User: The target is an acylphosphatase from Planctomycetota: MERRSVRFVGRVQGVGFRMTAREVAGECALTGWVRNEPDGSVTMEIQGEPGKIEACLDSIESRTAGRVDHRHEDKIPPVPSERGFEIRF

The starting antibody Fv, numbered sequentially along each chain, is: VH: QVQLQQSGAELVRAGSSVKMSCKASGYTFTTVFFNWVKQRPGQGLEWIGYIMAQNDITSYNEKFKGKTTLTVDRSSSTAYMQLRSLTSEDAAVYFCARRVDSDYDYSGVSFDSWGQGTTLTVSS VL: DIQMTQTTSSLSASLGDRVTISCRASQDIYKWLNWYQQKPDGTVKLLIYYASRLQSGVPSRFSGSGSGTDYSLTISNLEHEDIATYFCQQIKGSIYTFGGGTKLEIK

Computed backbone of the complex, before any changes:
């Protein structure tokens, strides 16, 4: 069980990114959330098996209508009993 | 319902510039993308670019980068497109179209409302 | 750039017919495809988004399908008001591109 904080920079807003992220995270049985930021970036916290997290992040980038220029990740403490993957505002 | 009202037909000399407008009624503080599309007679649709109403972020089709400038006046909910150095190739109908970022389905990248179009004629 | 091809530029059909308009992308667009209707007076409206999702207010006789590179729009029970040109659009790439359009006429 691992949790990551991820920041996506590029053409990532208004391109179906958050919907893609929710769908892919659900397919991978991962939990967390994703949010658009005022500076045009997208932030995400995502939790589950490390290999599934990597596959999920790669799949989001390939399936989205946008373009990720940079992806910045940090490991953060897990959230016990988290369920689902939601879009935050 | 959001309606997009575009400025009237333009007849402009080759070599000069023109600026056309697209006013949204019902616009709020939601994230809105004003897209512009070119259609020459008997031809299809070409995407020019967009401007985000909230923060002025733009994205251009590379073909139009040196030709066009997109701006927005948030106080009047009006987007503008300026075309410079006009040639006969610029004579076309120009549409503005709305795109709204959505959190509930994949509709957020569709052009869900279109203006009536602005006809540009270029004289020599 | 991702190229969109509508090989049929015009199509004639009778009232009540079922017609299918095809659209092919030069690469996988992951269902990031929209369909638009342009009436003879020049007005444009969205019919289908994300390959198969029906826009609010559009009659259910319109439907979309496809994945990968191959997509189609189907109009069932053709009516006079369906006389229009139909365009597909991909939004997967950095530059949004349209197909060349398919003009539908009623004979």

Expert: Every structure here, and every gain, loss or neutral effect, is a computational estimate rather than a measurement.

User: What do VH D103A and Y104K do together?

Expert: The variant comes out level with the starting design, our template. In CDR-H3, A103 gives up the salt bridge to target R18 but still rests against target I87 and F89, while position 104 stays peripheral. The bridge seems dispensable, perhaps because VH D101 also pairs with R18.

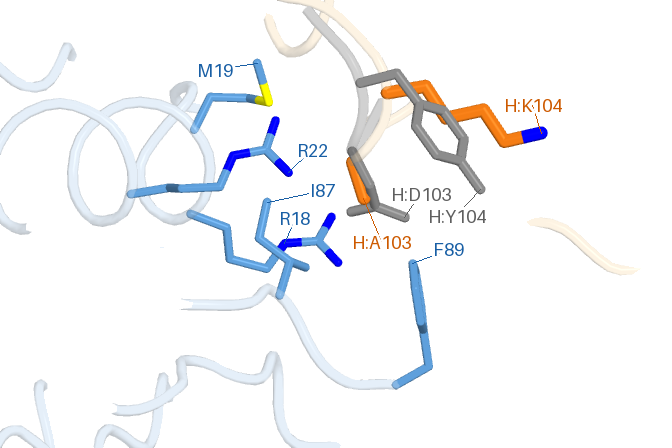
VH D103A and Y104K near target R18, M19, R22, I87 and F89, with old side chains gray, new ones orange and the target blue. Dashes in these pictures mark polar contacts in a single prediction; a bond that most other predictions lack is treated as absent in the text.

User: How about VH G108T with VL W32M?

Expert: That pair is computed to be strongly unfavorable. In the template, VL W32 of CDR-L1 lies against target G16, T64 and A65 and hydrogen-bonds to the R63 backbone, while VH G108 just grazes target G14. The variant has no reliable pose, and either substitution could be responsible.

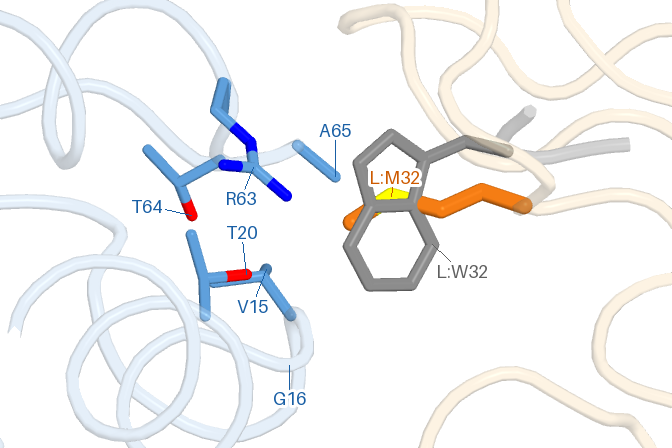
VL W32M beside target G16, R63, T64 and A65.

User: And VL W32R alone?

Expert: It falls far behind in the prediction, again without a dependable pose. Arginine can donate hydrogen bonds, but it lacks tryptophan's broad ring and brings positive charge toward target R63. The ring probably helps seat the antibody.

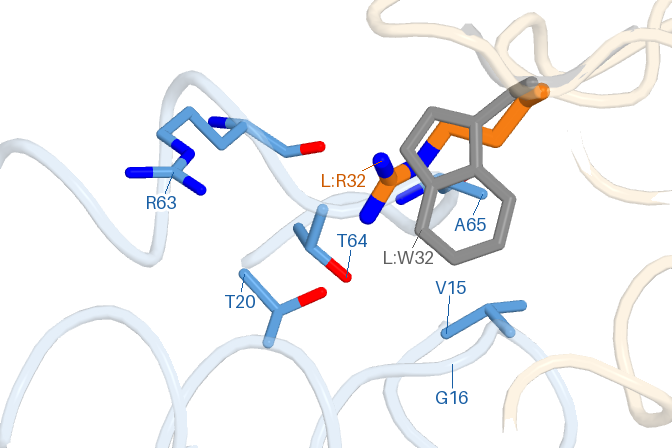
VL W32R, overlaid on the template's pose, near target G16, R63, T64 and A65.

User: What happens with VH F33Y?

Expert: The computed effect is neutral. This CDR-H1 ring keeps its packing on target G14, and as tyrosine it also reaches Q13 and hydrogen-bonds to the G14 backbone. VL Y96 gains a bond to target R11, but VH R99 now sits near that same arginine, and repulsion may offset the gains.

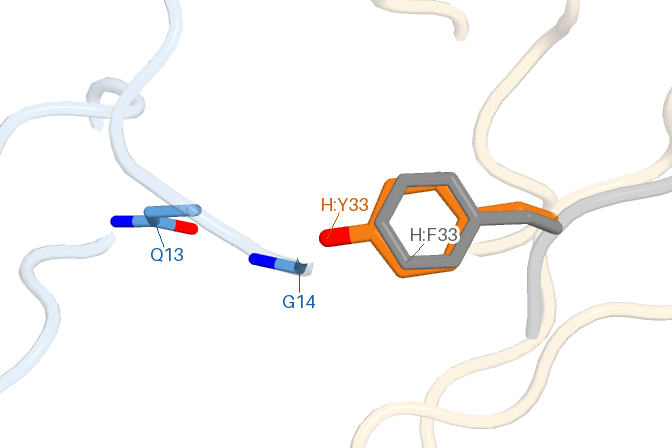
VH F33Y beside target Q13 and G14.

User: What about VL G93D and S94Y, in CDR-L3?

Expert: They leave the prediction about where it was. D93 hardly reaches target R11, so its charge finds little use. Y94 keeps the backbone bond to R11 and swaps serine's hydrogen bond to target R67 for packing against both arginines, apparently an even trade.

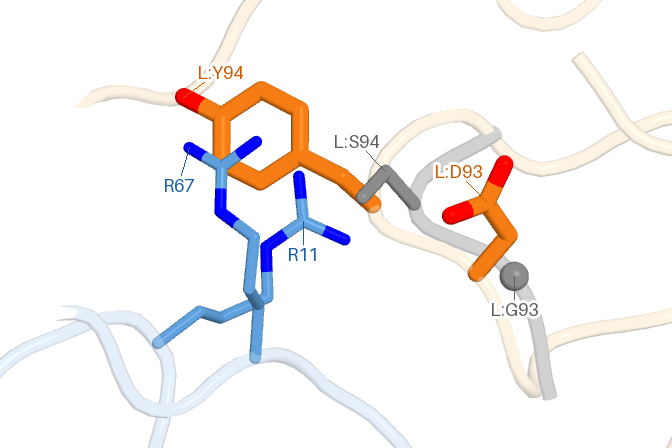
VL G93D and S94Y near target R11 and R67.

User: Suppose we combine VH D103F and VL G93M.

Expert: The combination is computed to be unfavorable. Phenylalanine cannot form D103's salt bridge with target R18, though the variant with alanine there tolerated that loss. Added bulk at either position might interfere, but the pose is too uncertain to tell.

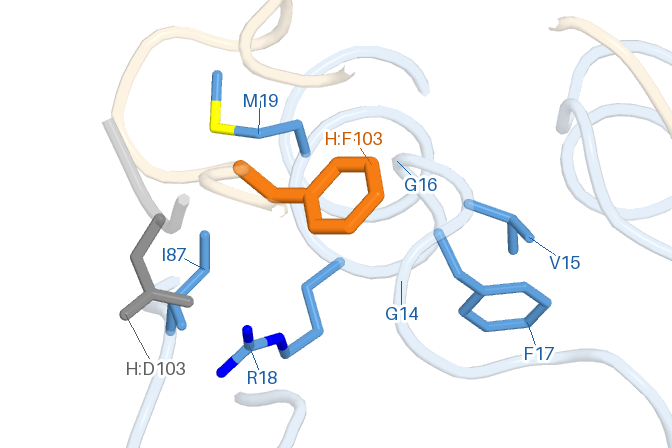
VH D103F, overlaid on the template's pose, near target R18, M19 and I87.

User: How does VH R99H fare?

Expert: It comes out ahead in the prediction and becomes the template. This CDR-H3 histidine keeps arginine's hydrogen bond to the target G14 backbone and also packs against G14. Nearby, VH F33 reaches target Q13, and VH D101 adds hydrogen bonds with G14 and R18. A compact, mostly uncharged ring plausibly suits this arginine-rich surface better.

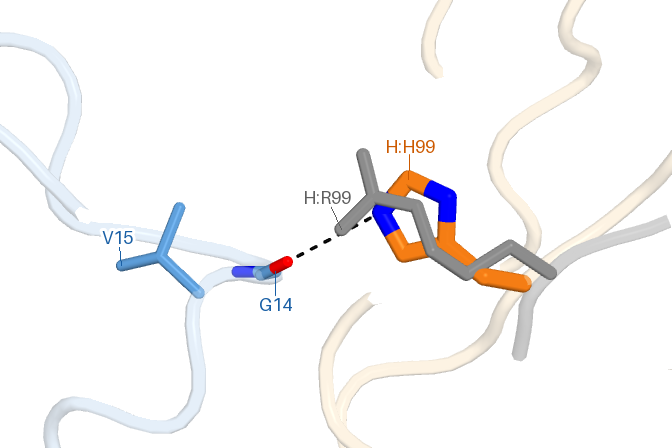
VH R99H beside target G14 and V15.

User: What does VL K92Q do?

Expert: The prediction puts it behind the template. Lysine in CDR-L3 bonds to the backbone of target S62 and T64, whereas glutamine holds only T64, and VL S94 loses its bond to target R67. Lysine's reach and charge may suit the carbonyls exposed at this helix end.

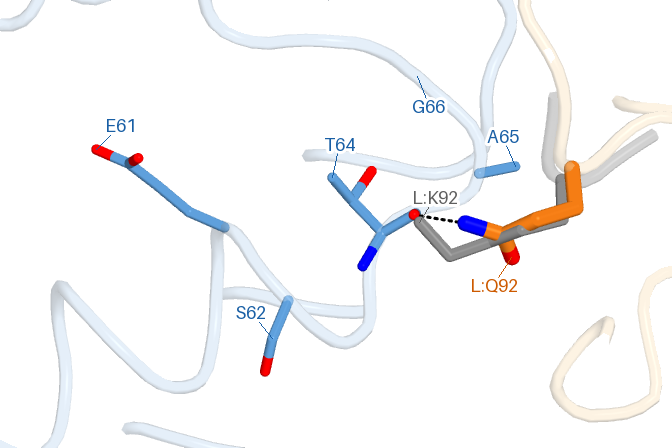
VL K92Q near target S62, T64 and G66.

User: And VH D105Y with VL S94T?

Expert: Together they are computed to be neutral. VH position 105 stays at the fringe. VL T94 keeps the backbone bond to target R11 and replaces the hydrogen bond to R67 with packing on R11, G66 and R67. Changes elsewhere seem to cancel, with VH Y50 gaining a bond to R11 and VH Y106 losing its bond to target E23.

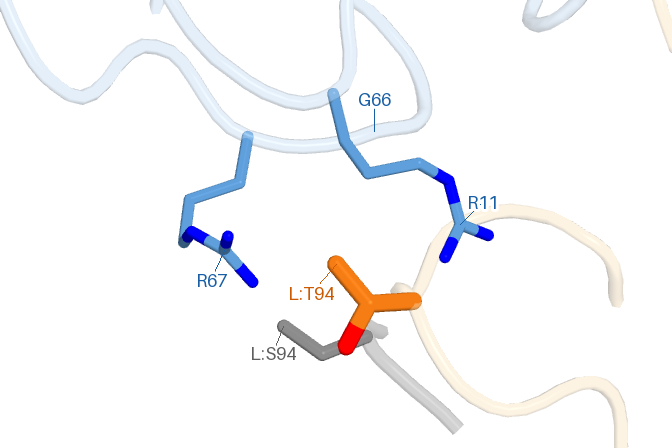
VL S94T beside target R11, G66 and R67.

User: What about VH N55S plus VL W32F?

Expert: This variant comes out behind. VL F32 still covers target T64 and A65 but has no ring NH to offer the R63 backbone. In CDR-H2, the shorter S55 loses asparagine's bond to the target P38 backbone. Either loss could matter, though the result fits a preference for tryptophan.

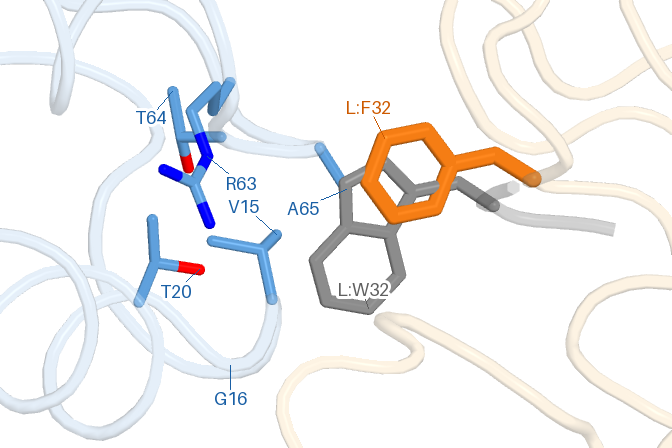
VL W32F near target R63, T64 and A65.

User: Does VH Y104F change anything?

Expert: Very little, in the prediction. Either ring only brushes target M19, and phenylalanine also skims R22, so the hydroxyl appears to contribute little here.

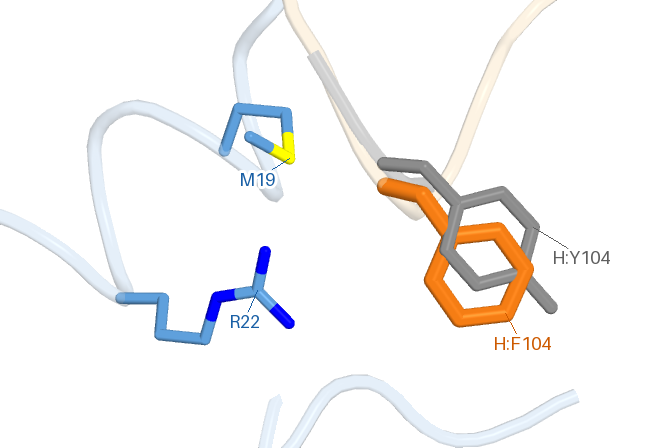
VH Y104F near target M19 and R22.

User: And VH D101S?

Expert: It is computed to be unfavorable. Aspartate forms a salt bridge with target R18 and hydrogen-bonds to N36 and the G14 backbone, while serine manages only a hydrogen bond to R18. In this template, an acid at that spot seems valuable.

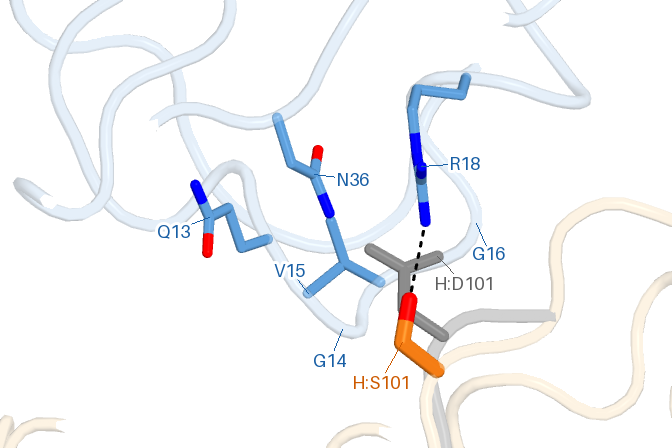
VH D101S among target G14, R18 and N36.

User: What do VH S107D and VL S94D do?

Expert: They come out far ahead in the prediction, and both enter the template. VH S107 had no stable contact. D107 settles against target G16, R18 and M19, forming a salt bridge with R18, hydrogen bonds to the R18 and M19 backbone, and backbone-to-backbone bonds with V15 and G16. Exposed NH groups at the start of a helix are a natural home for a carboxylate.

VL D94 keeps its backbone bond to target R11 and turns the hydrogen bond with R67 into a salt bridge. Both acids complement the target's charge, but their shares of the gain cannot be separated.

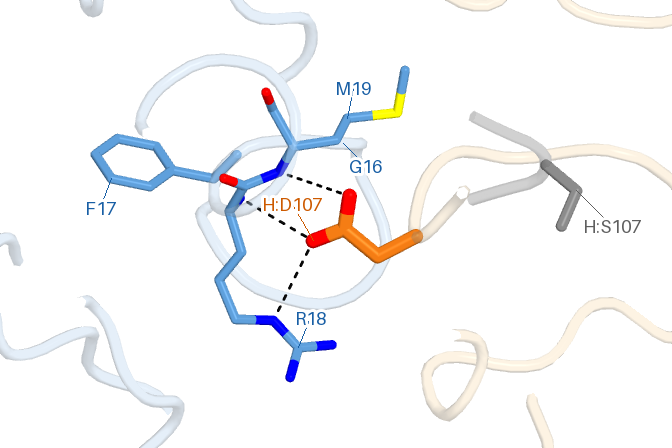
VH S107D beside target G16, F17, R18 and M19, with the earlier binder overlaid on the new pose.

User: How about VH D101V with VL Y96W?

Expert: The pair comes out about even. VH V101 keeps only the packing on target G14, and VL W96 leans on target R11 without tyrosine's hydrogen bond. Removing the acid at 101 was costly earlier, so VH D107 may now satisfy target R18 well enough.

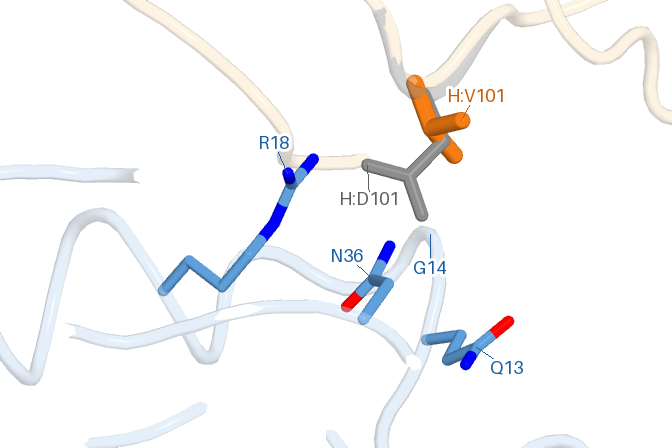
VH D101V near target G14, R18 and N36.

User: And VH D101E?

Expert: That is computed to be neutral. The longer acid preserves the salt bridge with target R18 and the bonds to N36 and the G14 backbone, so the site seems to accommodate either length.

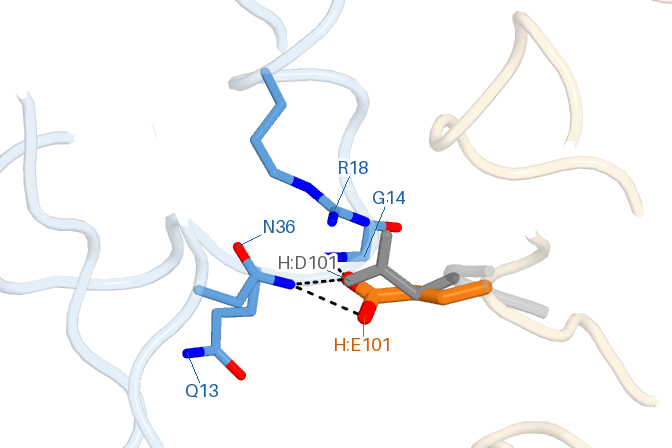
VH D101E near target G14, R18 and N36.

User: What happens with VH G108R and VL K92Y?

Expert: The computed effect is strongly unfavorable. VH G108 sat lightly against target G14, V15, G16 and M19. Arginine finds no lasting partner, and neighboring VH D107 loses its backbone bond to V15. VL Y92 trades a bond to the target T64 backbone for one to S62 and still packs on T64. Disturbing CDR-H3 is a plausible cause, but losing the lysine may also count.

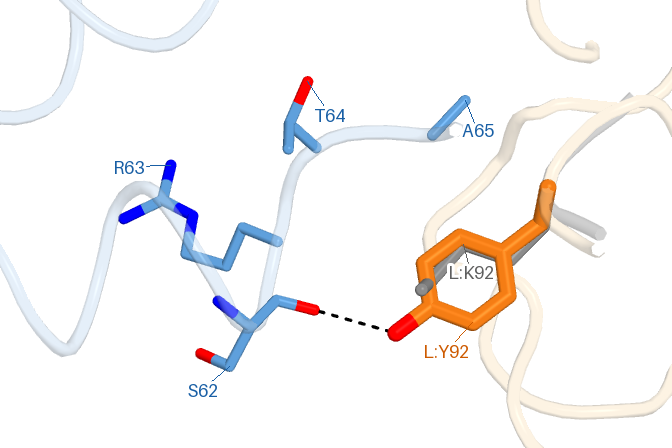
VL K92Y beside target S62, R63, T64 and A65.

User: What about VH F33D with D101P?

Expert: This variant comes out ahead and becomes the template. The contacts do not explain why: F33's packing on target G14 disappears, as do D101's links to G14, R18 and N36, and neither new residue steadily touches the target. Proline might stiffen CDR-H3, and aspartate might complement the target's charge from a distance, but both ideas are conjecture.

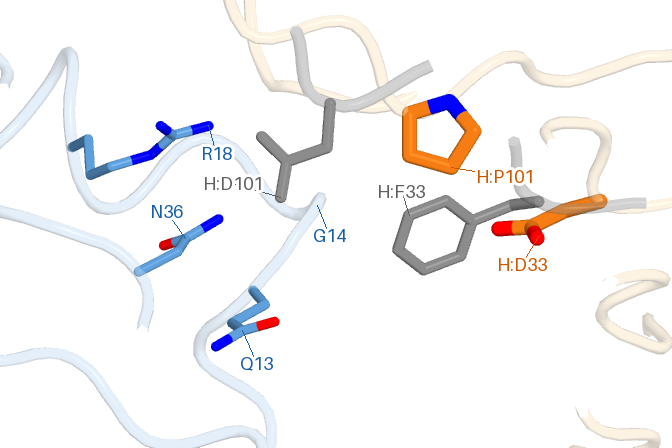
VH F33D and D101P near target Q13, G14, R18 and N36.

User: Which design is best overall?

Expert: The one carrying VH F33D, R99H, D101P and S107D with VL S94D. It is computed to be far ahead of the start, with a confidently modelled interface: VH: QVQLQQSGAELVRAGSSVKMSCKASGYTFTTVDFNWVKQRPGQGLEWIGYIMAQNDITSYNEKFKGKTTLTVDRSSSTAYMQLRSLTSEDAAVYFCARHVPSDYDYDGVSFDSWGQGTTLTVSS VL: DIQMTQTTSSLSASLGDRVTISCRASQDIYKWLNWYQQKPDGTVKLLIYYASRLQSGVPSRFSGSGSGTDYSLTISNLEHEDIATYFCQQIKGDIYTFGGGTKLEIK

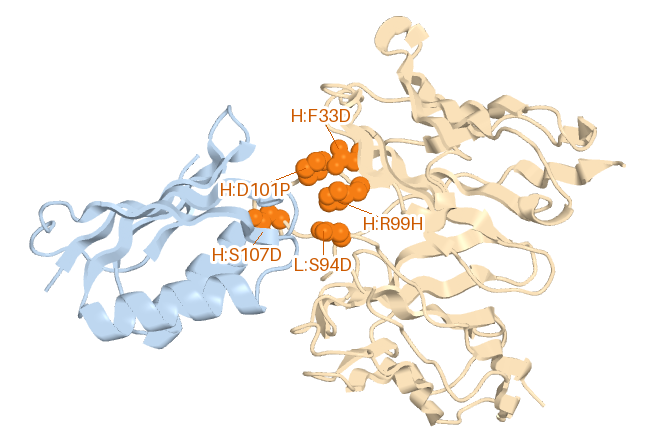
The final complex, with the target pale blue, the binder pale orange and side chains that differ from the start as orange spheres.

User: So what does this target want from a binder?

Expert: The predictions favor acids facing its basic patches: aspartate at VH 107 for target R18 and the backbone from V15 onward, and at VL 94 for target R11 and R67. They favor tryptophan at VL 32, covering target G16, T64 and A65 while bonding to the R63 backbone, and lysine at VL 92 for the S62 and T64 backbone. Tyrosines complete the interface, with VH Y106 and VL Y50 on target M19, VL Y30 on S62 and R63, and VL Y96 bonding to R11.

Histidine is preferred to arginine at VH 99. VH 104 and 105 appear tolerant, and VH 101 seems to need an acid only while VH D107 is absent. The predictions argue against replacing VL W32 or K92, and probably against bulk at VH 108, although that glycine only ever changed alongside another substitution.